Designing a small helical binder for an MBL fold metallo-hydrolase

The chemical problem at this site is that oily and charged side chains lie close together. Methionines and leucines offer nonpolar surface, but they sit among aspartates, a glutamate, an arginine and lysines. A binder must cover the first kind without burying the second away from water and a suitable partner.

The target is an MBL fold metallo-hydrolase from Lactobacillales: MDVLEKDAEQKDFTMRICMLASGSTGNVTYIETPQRNILVDAGLSGKRIEELLQEIGRDAKDLDAIFISHEHSDHSKGAGIMARRYQLPIYANADTWSYLEQKCGKLDADQKIIMEPGERISFGDVDILSFPVSHDSINAQFYAFQKDSKQFAMMTDLGYVSDRLAGLVYNSDALMIESNYDNDMLRMGKYPWRLKQRIFSDRGHLSNVETAEALTKMIGERTKRVYLGHISRENNLNALALETNTAILKENGLGVGYDFDLYETHHYQPTDLFTL

The starting design is a 72-residue minibinder: GDEEHKEQFYYFKRMLGRVLKLYYSGKLGEQKFEDTKVMMREFLNEKISYFRKRGLYDYLNEAERIKRDIVD

Computed backbone of the complex, before any changes:
């Protein structure tokens, strides 16, 4: 009855996106089109990922693939269990697979799909582009999803945004980008100097200021939604991330609340499931 | 050493001022502000202990005032 009507209404959309969880505690992003249901990263237990999908009215049995950004545990921890339980292919570049194979446990050869940075694939009714990012891992990559002239691009772990990367994702209809730390909070904190230096580095994480500066090069007339991800519990506050980005964007003539909106993400709960 | 702790306290005060501005403008709700106070109280307790032990009395008095008047 209502389930069938809901499924039919889903087929009249370009894509829907939900950040199920974002942060050092685990990262999982859900993207769906009429033909495909996709996870980017699986940085939580399989059970937790199933629970988060259920919270947004979805079922893990309907998933079609997992795309992994890099080998860090908060992105990969549940990938093997999910892939075995639901018979899913996992996409990652070869360098990342050199670490994932041991972490994921036994997978069939046809589940281990290599997708290199810069590749574009057709996945049902959605095109998926991978691109490299500067992050302290073997070979970090992130993804853009394209359908019907609309694009969602995400990069949740990076320490630097090159002009090439900014241009590549320019004018996406929705963006998810890391806004990891507040500079004052990191500096006041107890982390050893070496860890602070790693976080500050070009292979570390973006500060709220650096994120705002990168966004001035990424937001275009089509951009309607920007999600701030990977917000540090220790070195940030969601309110500081939002205000810092809003203030700098306004100083650069980009009106939050007029032509696009700025959203936070959460460590332990999904965002709304939004439609492009 | 002493300069590291003074520097950490300086950045804490900068962060505190920004958080208070958000709170009074309505951009930070009551529960979120109370949650932030937990972290601020822990930070201040540590700095108060350090400043007292090292005899940094101007820093000690300021940290105690902030804790009493704003965080507690």
């Amino acid at each position: 009855m209502d389930v069938l009507e809901k499924d039919a209404e889903q087929k009249d959309f370009t894509m829907r996106i939900c950040m199920l969880a974002s942060g050092s505690t685990g990262n999982v992003t859900y993207i769906e089109t009429p033909q495909r249901n996709i996870l980017v990263d699986a940085g939580l237990s399989g059970k937790r990922i199933e629970e988060l999908l259920q919270e947004i009215g979805r079922d893990a049995k309907d998933l079609d693939a997992i795309f992994i950004s890099h080998e860090h545990s908060d992105h990969s921890k549940g990938a093997g269990i999910m892939a075995r339980r639901y018979q899913l292919p996992i996409y990652a570049n070869a360098d990342t697979w050199s670490y994932l194979e041991q972490k994921c446990g036994k997978l069939d050869a046809d589940q281990k799909i290599i997708m290199e940075p810069g590749e574009r694939i057709s996945f049902g009714d959605v095109d998926i582009l991978s691109f490299p990012v500067s992050h302290d891992s073997i070979n970090a990559q992130f993804y853009a999803f394209q359908k019907d002239s609309k694009q969602f691009a995400m990069m949740t772990d990076l320490g630097y945004v090159s002009d090439r990367l900014a241009g590549l994702v320019y004018n996406s209809d929705a963006l998810m980008i890391e806004s990891n730390y507040d500079n004052d909070m990191l500096r006041m904190g107890k982390y050893p100097w070496r860890l602070k230096q790693r976080i500050f580095s070009d292979r570390g994480h973006l500060s709220n200021v650096e994120t705002a500066e990168a966004l001035t090069k990424m937001i275009g007339e089509r951009t309607k939604r920007v999600y701030l991800g990977h917000i540090s519990r220790e070195n940030n506050l969601n309110a500081l991330a939002l205000e810092t980005n809003t203030a700098i964007l306004k100083e650069n003539g980009l009106g939050v609340g007029y032509d696009f909106d700025l959203y936070e993400t959460h460590h332990y709960q999904p965002t709304d499931l939004f439609t492009l | 050493g002493d300069e590291e702790h003074k520097e950490q306290f300086y950045y804490f005060k900068r962060m505190l001022g920004r958080v208070l501005k958000l709170y009074y403008s309505g951009k930070l709700g009551e529960q979120k502000f109370e949650d932030t106070k937990v972290m601020m109280r822990e930070f201040l307790n540590e700095k108060i202990s350090y400043f007292r032990k090292r005899g940094l009395y101007d820093y000690l008095n300021e940290a105690e005032r902030i804790k009493r008047d704003i965080v507690d």

Nothing here is measured in a laboratory, and every structure and outcome comes from a predictive model.

The binder's first helix lies against the target's helical residues Asp184, Met185, Arg187, Met188, Ala239, Leu240, Glu243 and Thr244. Its second helix adds contacts with Met188 and with Lys190 in a target loop. Throughout, residues numbered above 180 belong to the target, and the rest to the binder. Each variant is made from, and compared with, the best design so far, called the template.

1. Tyr11 to Asp leaves predicted affinity about the same. In the first helix, the tyrosine rests against the target's Asp184, Arg187 and Met188. Aspartate gives up Met188 and brings its negative charge near Asp184, but forms a salt bridge with Arg187. These effects may roughly cancel. The starting design remains the template.

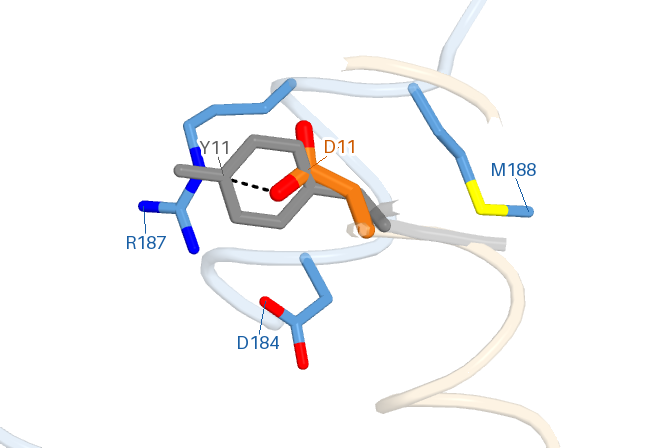
Tyr11 to Asp beside Asp184, Arg187 and Met188, with the old side chain in gray, the new one in orange and target residues in blue. The close-ups each come from a single predicted structure, whose polar contacts are dashed; the discussion ignores those that don't recur across predictions.

2. Tyr11 to Ile with Phe12 to Trp gives a much poorer predicted binder. Isoleucine loses the contact with Arg187, and tryptophan only grazes Met188, which the phenylalanine sat against. The hydrogen bonds from binder Gln8 to the Gly189 backbone and from binder Arg18 to Thr244 also disappear. The first helix may be seated less well, though either edit could be responsible.

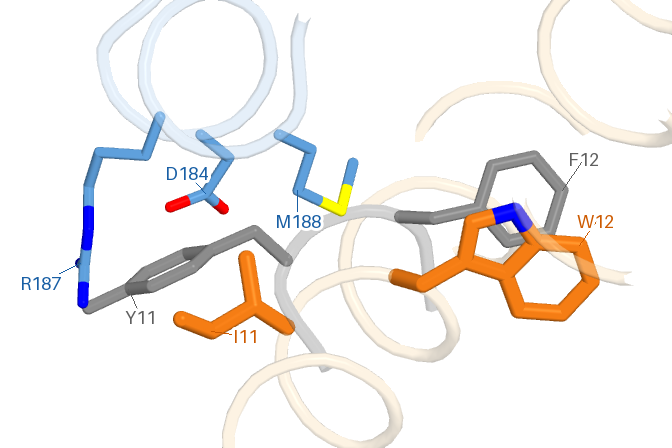
Tyr11 to Ile and Phe12 to Trp, with the target's Asp184, Arg187 and Met188.

3. With Tyr11 to Gln and Glu46 to Leu, predicted affinity is far lower. Glutamine touches the same target residues as tyrosine, while leucine, in the second helix, drops the glutamate's contact with Lys190. Removing an acid beside a lysine could be costly, but the contacts do not readily explain so large a fall.

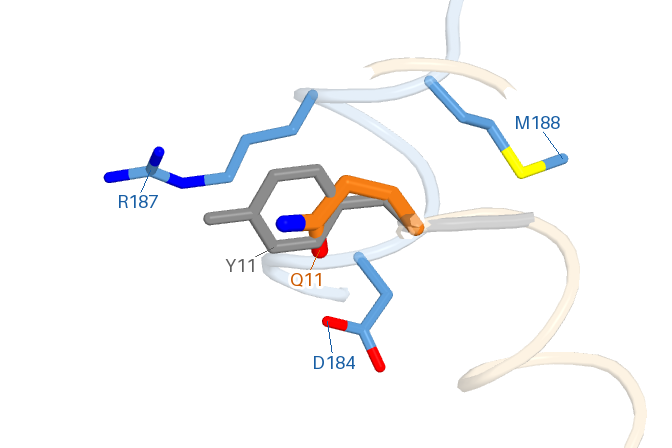
Tyr11 to Gln, with the target's Asp184, Arg187 and Met188.

4. Arg18 to Trp plus Thr36 to Leu comes out far behind in the prediction. In the first helix, arginine forms salt bridges with Asp182 and Asp184, hydrogen-bonds to Thr244 and leans on Leu240. Tryptophan keeps only Leu240. Leu36 makes fuller contact with Leu237, while binder Met39 leaves Met188. Depriving the aspartates of their positive partner is a plausible cause, although the edits are not separated.

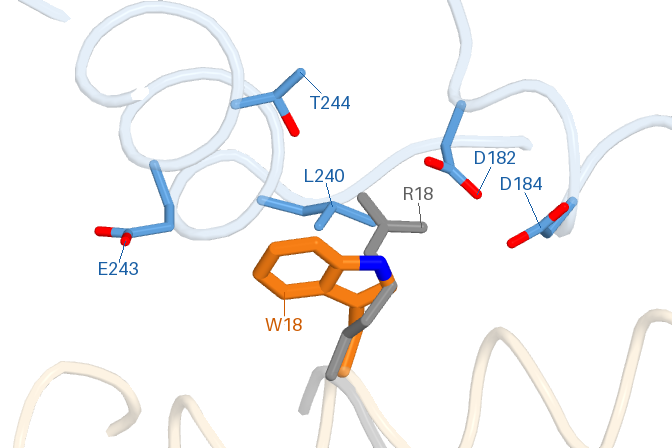
Arg18 to Trp, with the target's Asp182, Asp184, Leu240, Glu243 and Thr244.

5. Gln8 to Phe together with Tyr11 to Leu lowers predicted affinity sharply. Both new side chains lack the polar groups of the originals, and phenylalanine cannot repeat the glutamine's hydrogen bond to Gly189. The model finds no reliable placement for this binder, so its new contacts cannot be read.

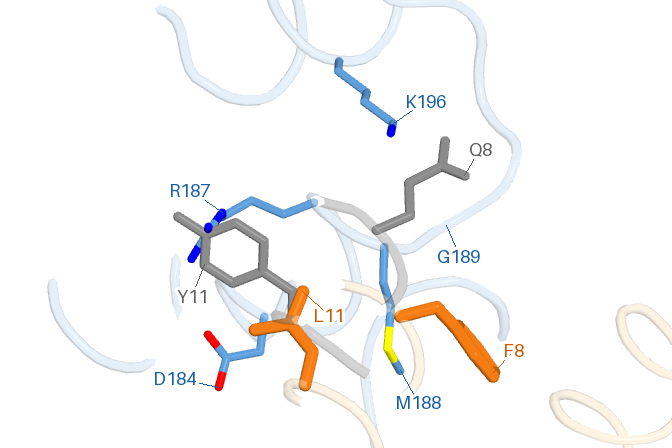
Gln8 to Phe and Tyr11 to Leu, with the target's Asp184, Arg187, Met188, Gly189 and Lys196.

6. Phe12 to Lys makes a far poorer predicted binder. The binding arrangement is again uncertain, but this time a single edit is responsible. The phenylalanine lies against Met188, and aromatic rings pair well with methionine's polarizable sulfur. A charged amine probably suits that nonpolar spot badly.

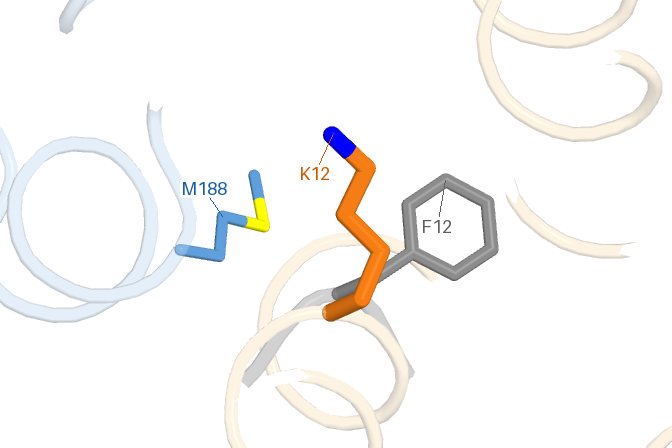
Phe12 to Lys, with the target's Met188.

7. After Lys27 to Asn, predicted affinity is essentially unchanged. The lysine reaches from a binder loop to form a salt bridge with Glu243, whereas asparagine makes no lasting contact. This bridge seems to add little, perhaps because water competes for both charges. The template keeps its lysine.

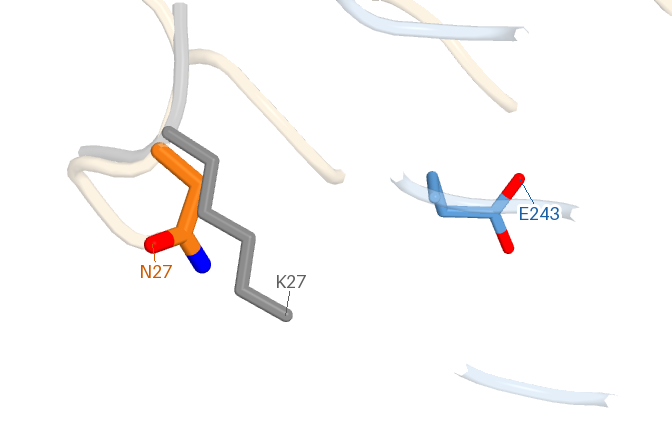
Lys27 to Asn, with the target's Glu243.

8. Arg18 to Lys with Lys27 to Arg comes out level in the prediction. Lys18 still pairs with Asp182 and Asp184 and touches Leu240, and Arg27 still pairs with Glu243. The hydrogen bond to Thr244 goes without an evident penalty, suggesting that charge matters more at position 18. Neither edit is carried forward.

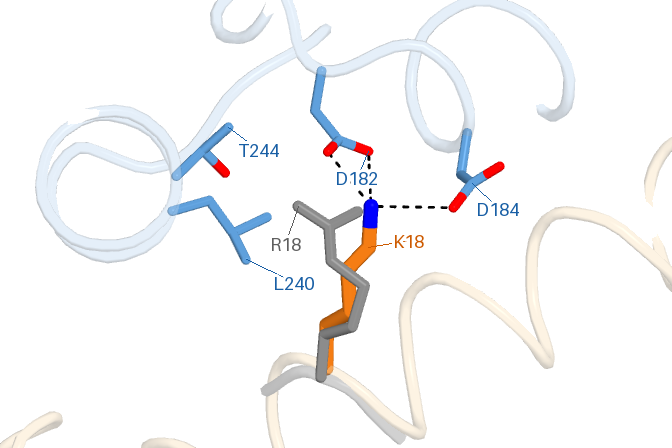
Arg18 to Lys, with the target's Asp182, Asp184, Leu240 and Thr244.

9. Gln8 to Leu and Leu22 to Tyr put the variant far behind in the prediction. Leu8 still touches Met188 but cannot hydrogen-bond to Gly189. Further along the first helix, Tyr22 meets Leu240 and Glu243 where leucine met Ala239 and Glu243, and binder Arg18 lets go of Thr244. The larger ring may fit poorly, or position 8 may need a polar tip.

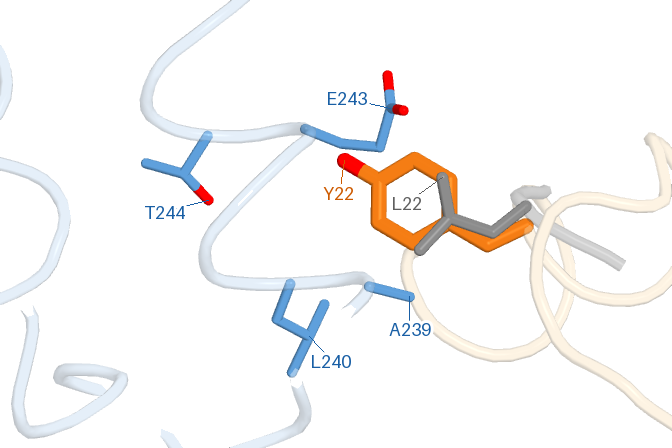
Leu22 to Tyr, with the target's Ala239, Leu240, Glu243 and Thr244.

10. Predicted affinity is lower for Arg18 to Gln with Val19 to Met. Glutamine hydrogen-bonds to Asp184 and keeps Leu240, but being neutral it forms no salt bridges. Methionine extends the valine's contact with Leu240 to include Leu237. As in variant 4, the added nonpolar contact may fail to repay the lost charge. The template is still the starting design.

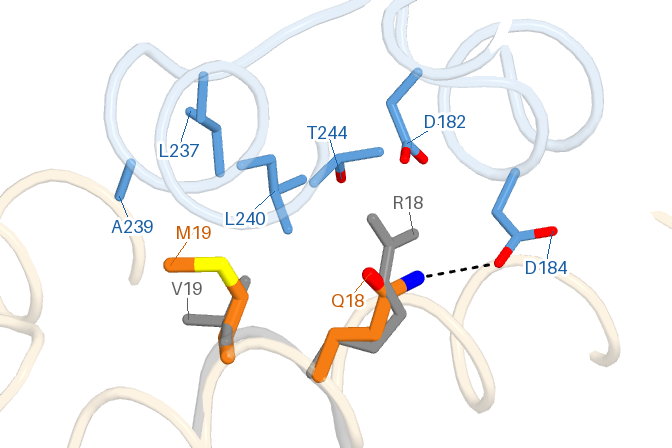
Arg18 to Gln and Val19 to Met, with the target's Asp182, Asp184, Leu237 and Leu240.

11. Glu7 to Asp with Tyr11 to His yields a better predicted binder. Histidine keeps the tyrosine's contacts with Asp184, Arg187 and Met188 and adds a hydrogen bond to Asp184, while binder Arg18 loses its bond to Thr244. Neither acid at position 7 engages the target consistently. A compact polar ring at position 11 is therefore the likelier explanation, though it is not tested alone. Both edits enter the template.

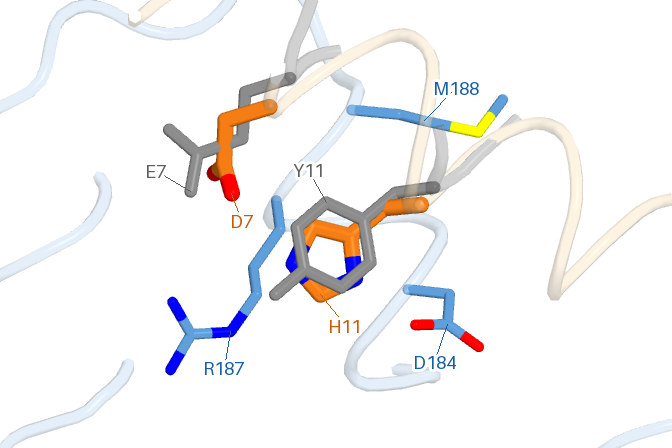
Glu7 to Asp and Tyr11 to His, with the target's Asp184, Arg187 and Met188.

12. Met39 to Phe comes out behind in the prediction. From the second helix, methionine touches Met188, and phenylalanine reaches Met185 as well. The wider contact does not explain the decline, though a rigid ring may be harder to accommodate here than a flexible chain. Met39 stays.

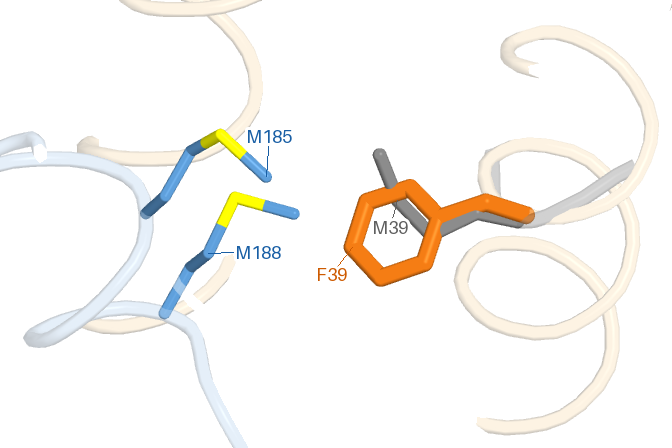
Met39 to Phe, with the target's Met185 and Met188.

13. Gln8 to Glu makes little difference to predicted affinity. The side chains are nearly the same shape, and both lie against Met188 in this comparison. Position 8 appears to tolerate a negative charge, but the template retains glutamine.

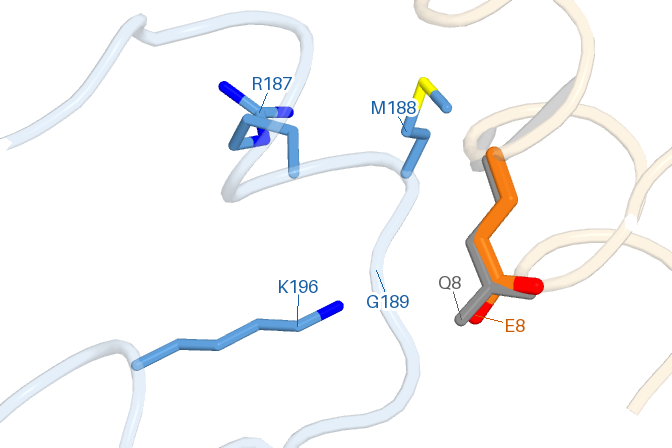
Gln8 to Glu, with the target's Arg187, Met188, Gly189 and Lys196.

14. With Met15 to Phe, predicted affinity is higher. In the middle of the first helix, methionine touches Met185 and Met188. Phenylalanine keeps both and also reaches Leu237 and Leu240, while binder Val19 loses touch with Leu240. The ring probably fills the space between the target's methionines and leucines more completely. This variant becomes the template.

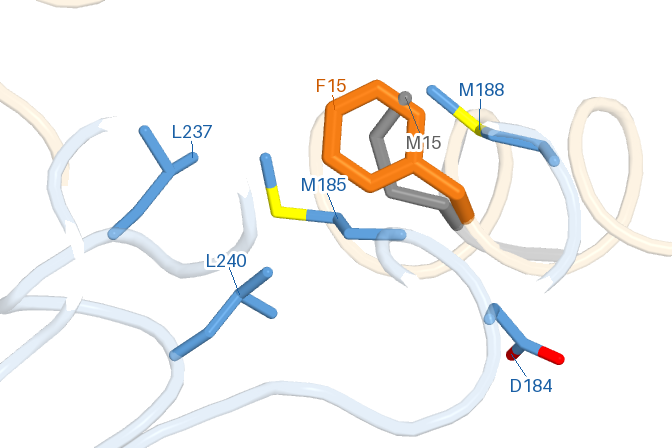
Met15 to Phe, with the target's Met185, Met188, Leu237 and Leu240.

15. Arg18 to Lys, now on its own, is neither a better nor a poorer predicted binder. Lysine preserves the salt bridges with Asp182 and Asp184 and the contact with Leu240. Either long, positive side chain seems to serve, and the arginine stays.

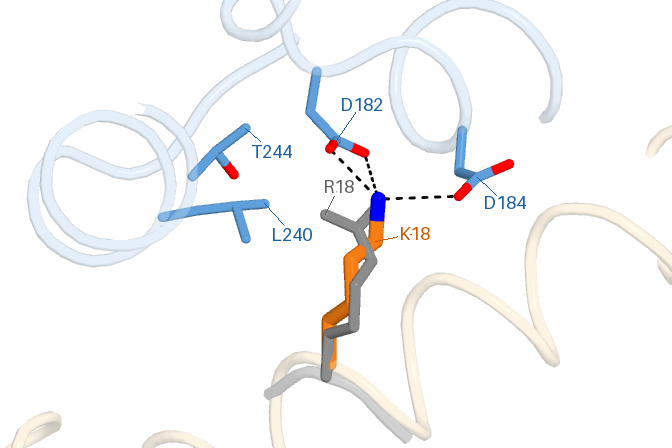
Arg18 to Lys, with the target's Asp182, Asp184, Leu240 and Thr244.

16. Glu3 to Ala leaves predicted affinity where it was. This position, near the start of the first helix, has no persistent contact with the target before or after. The edit is not kept.

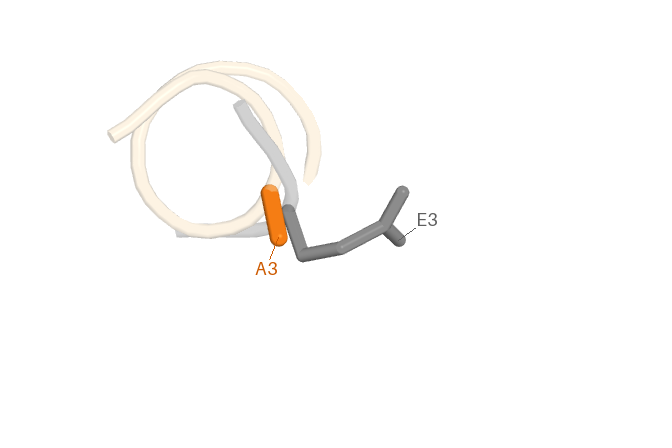
Glu3 to Ala, with no target residue near enough to be drawn.

17. His5 to Asn with Leu28 to Met finishes about even in the prediction. Position 5 stays clear of the target. In the binder's loop, Leu28 brushes Ala239 and Met28 brushes Leu237 too, contacts that are probably too light to matter. The template is unchanged.

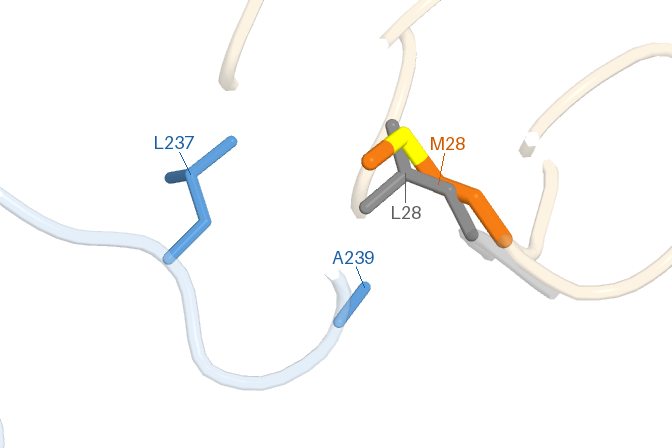
Leu28 to Met, with the target's Leu237 and Ala239.

The best design overall is variant 14, which carries Glu7 to Asp, Tyr11 to His and Met15 to Phe. It is a far better predicted binder than the start, and its interface is modelled with confidence.

Its sequence is: GDEEHKDQFYHFKRFLGRVLKLYYSGKLGEQKFEDTKVMMREFLNEKISYFRKRGLYDYLNEAERIKRDIVD

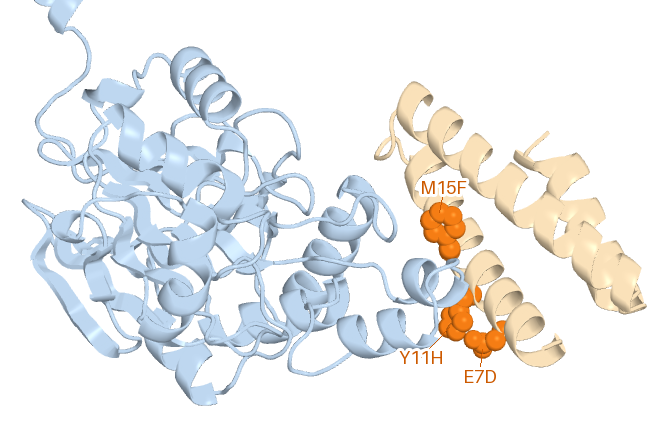
The final complex, with the target in pale blue, the binder in pale orange and the side chains that differ from the start as orange spheres.

For this target, the predictions favor a nonpolar center with well-matched polar neighbors. Binder Phe12, Phe15, Met39 and Phe43 gather around the target's Met188, and Phe15 extends across to Met185, Leu237 and Leu240. Beside that center, the favored design has histidine at position 11 to hydrogen-bond with Asp184, Arg14 to pair with the same acid, and arginine or lysine at position 18 to meet both Asp182 and Asp184. Position 8 accepts glutamine or glutamate, and Leu22 covers the far end at Ala239, Leu240 and Glu243. The salt bridge from position 27 and the hydrogen bond to Thr244 both look dispensable.

The predictions argue most directly against lysine at position 12 and phenylalanine at position 39. Evidence from paired edits also counts, less certainly, against an uncharged residue at position 18, nonpolar residues at 8, 11 or 46, and larger rings at 12 or 22. Extra bulk is favored at position 15, where it spans the target's nonpolar patches, but touching more of the target does not by itself raise predicted affinity.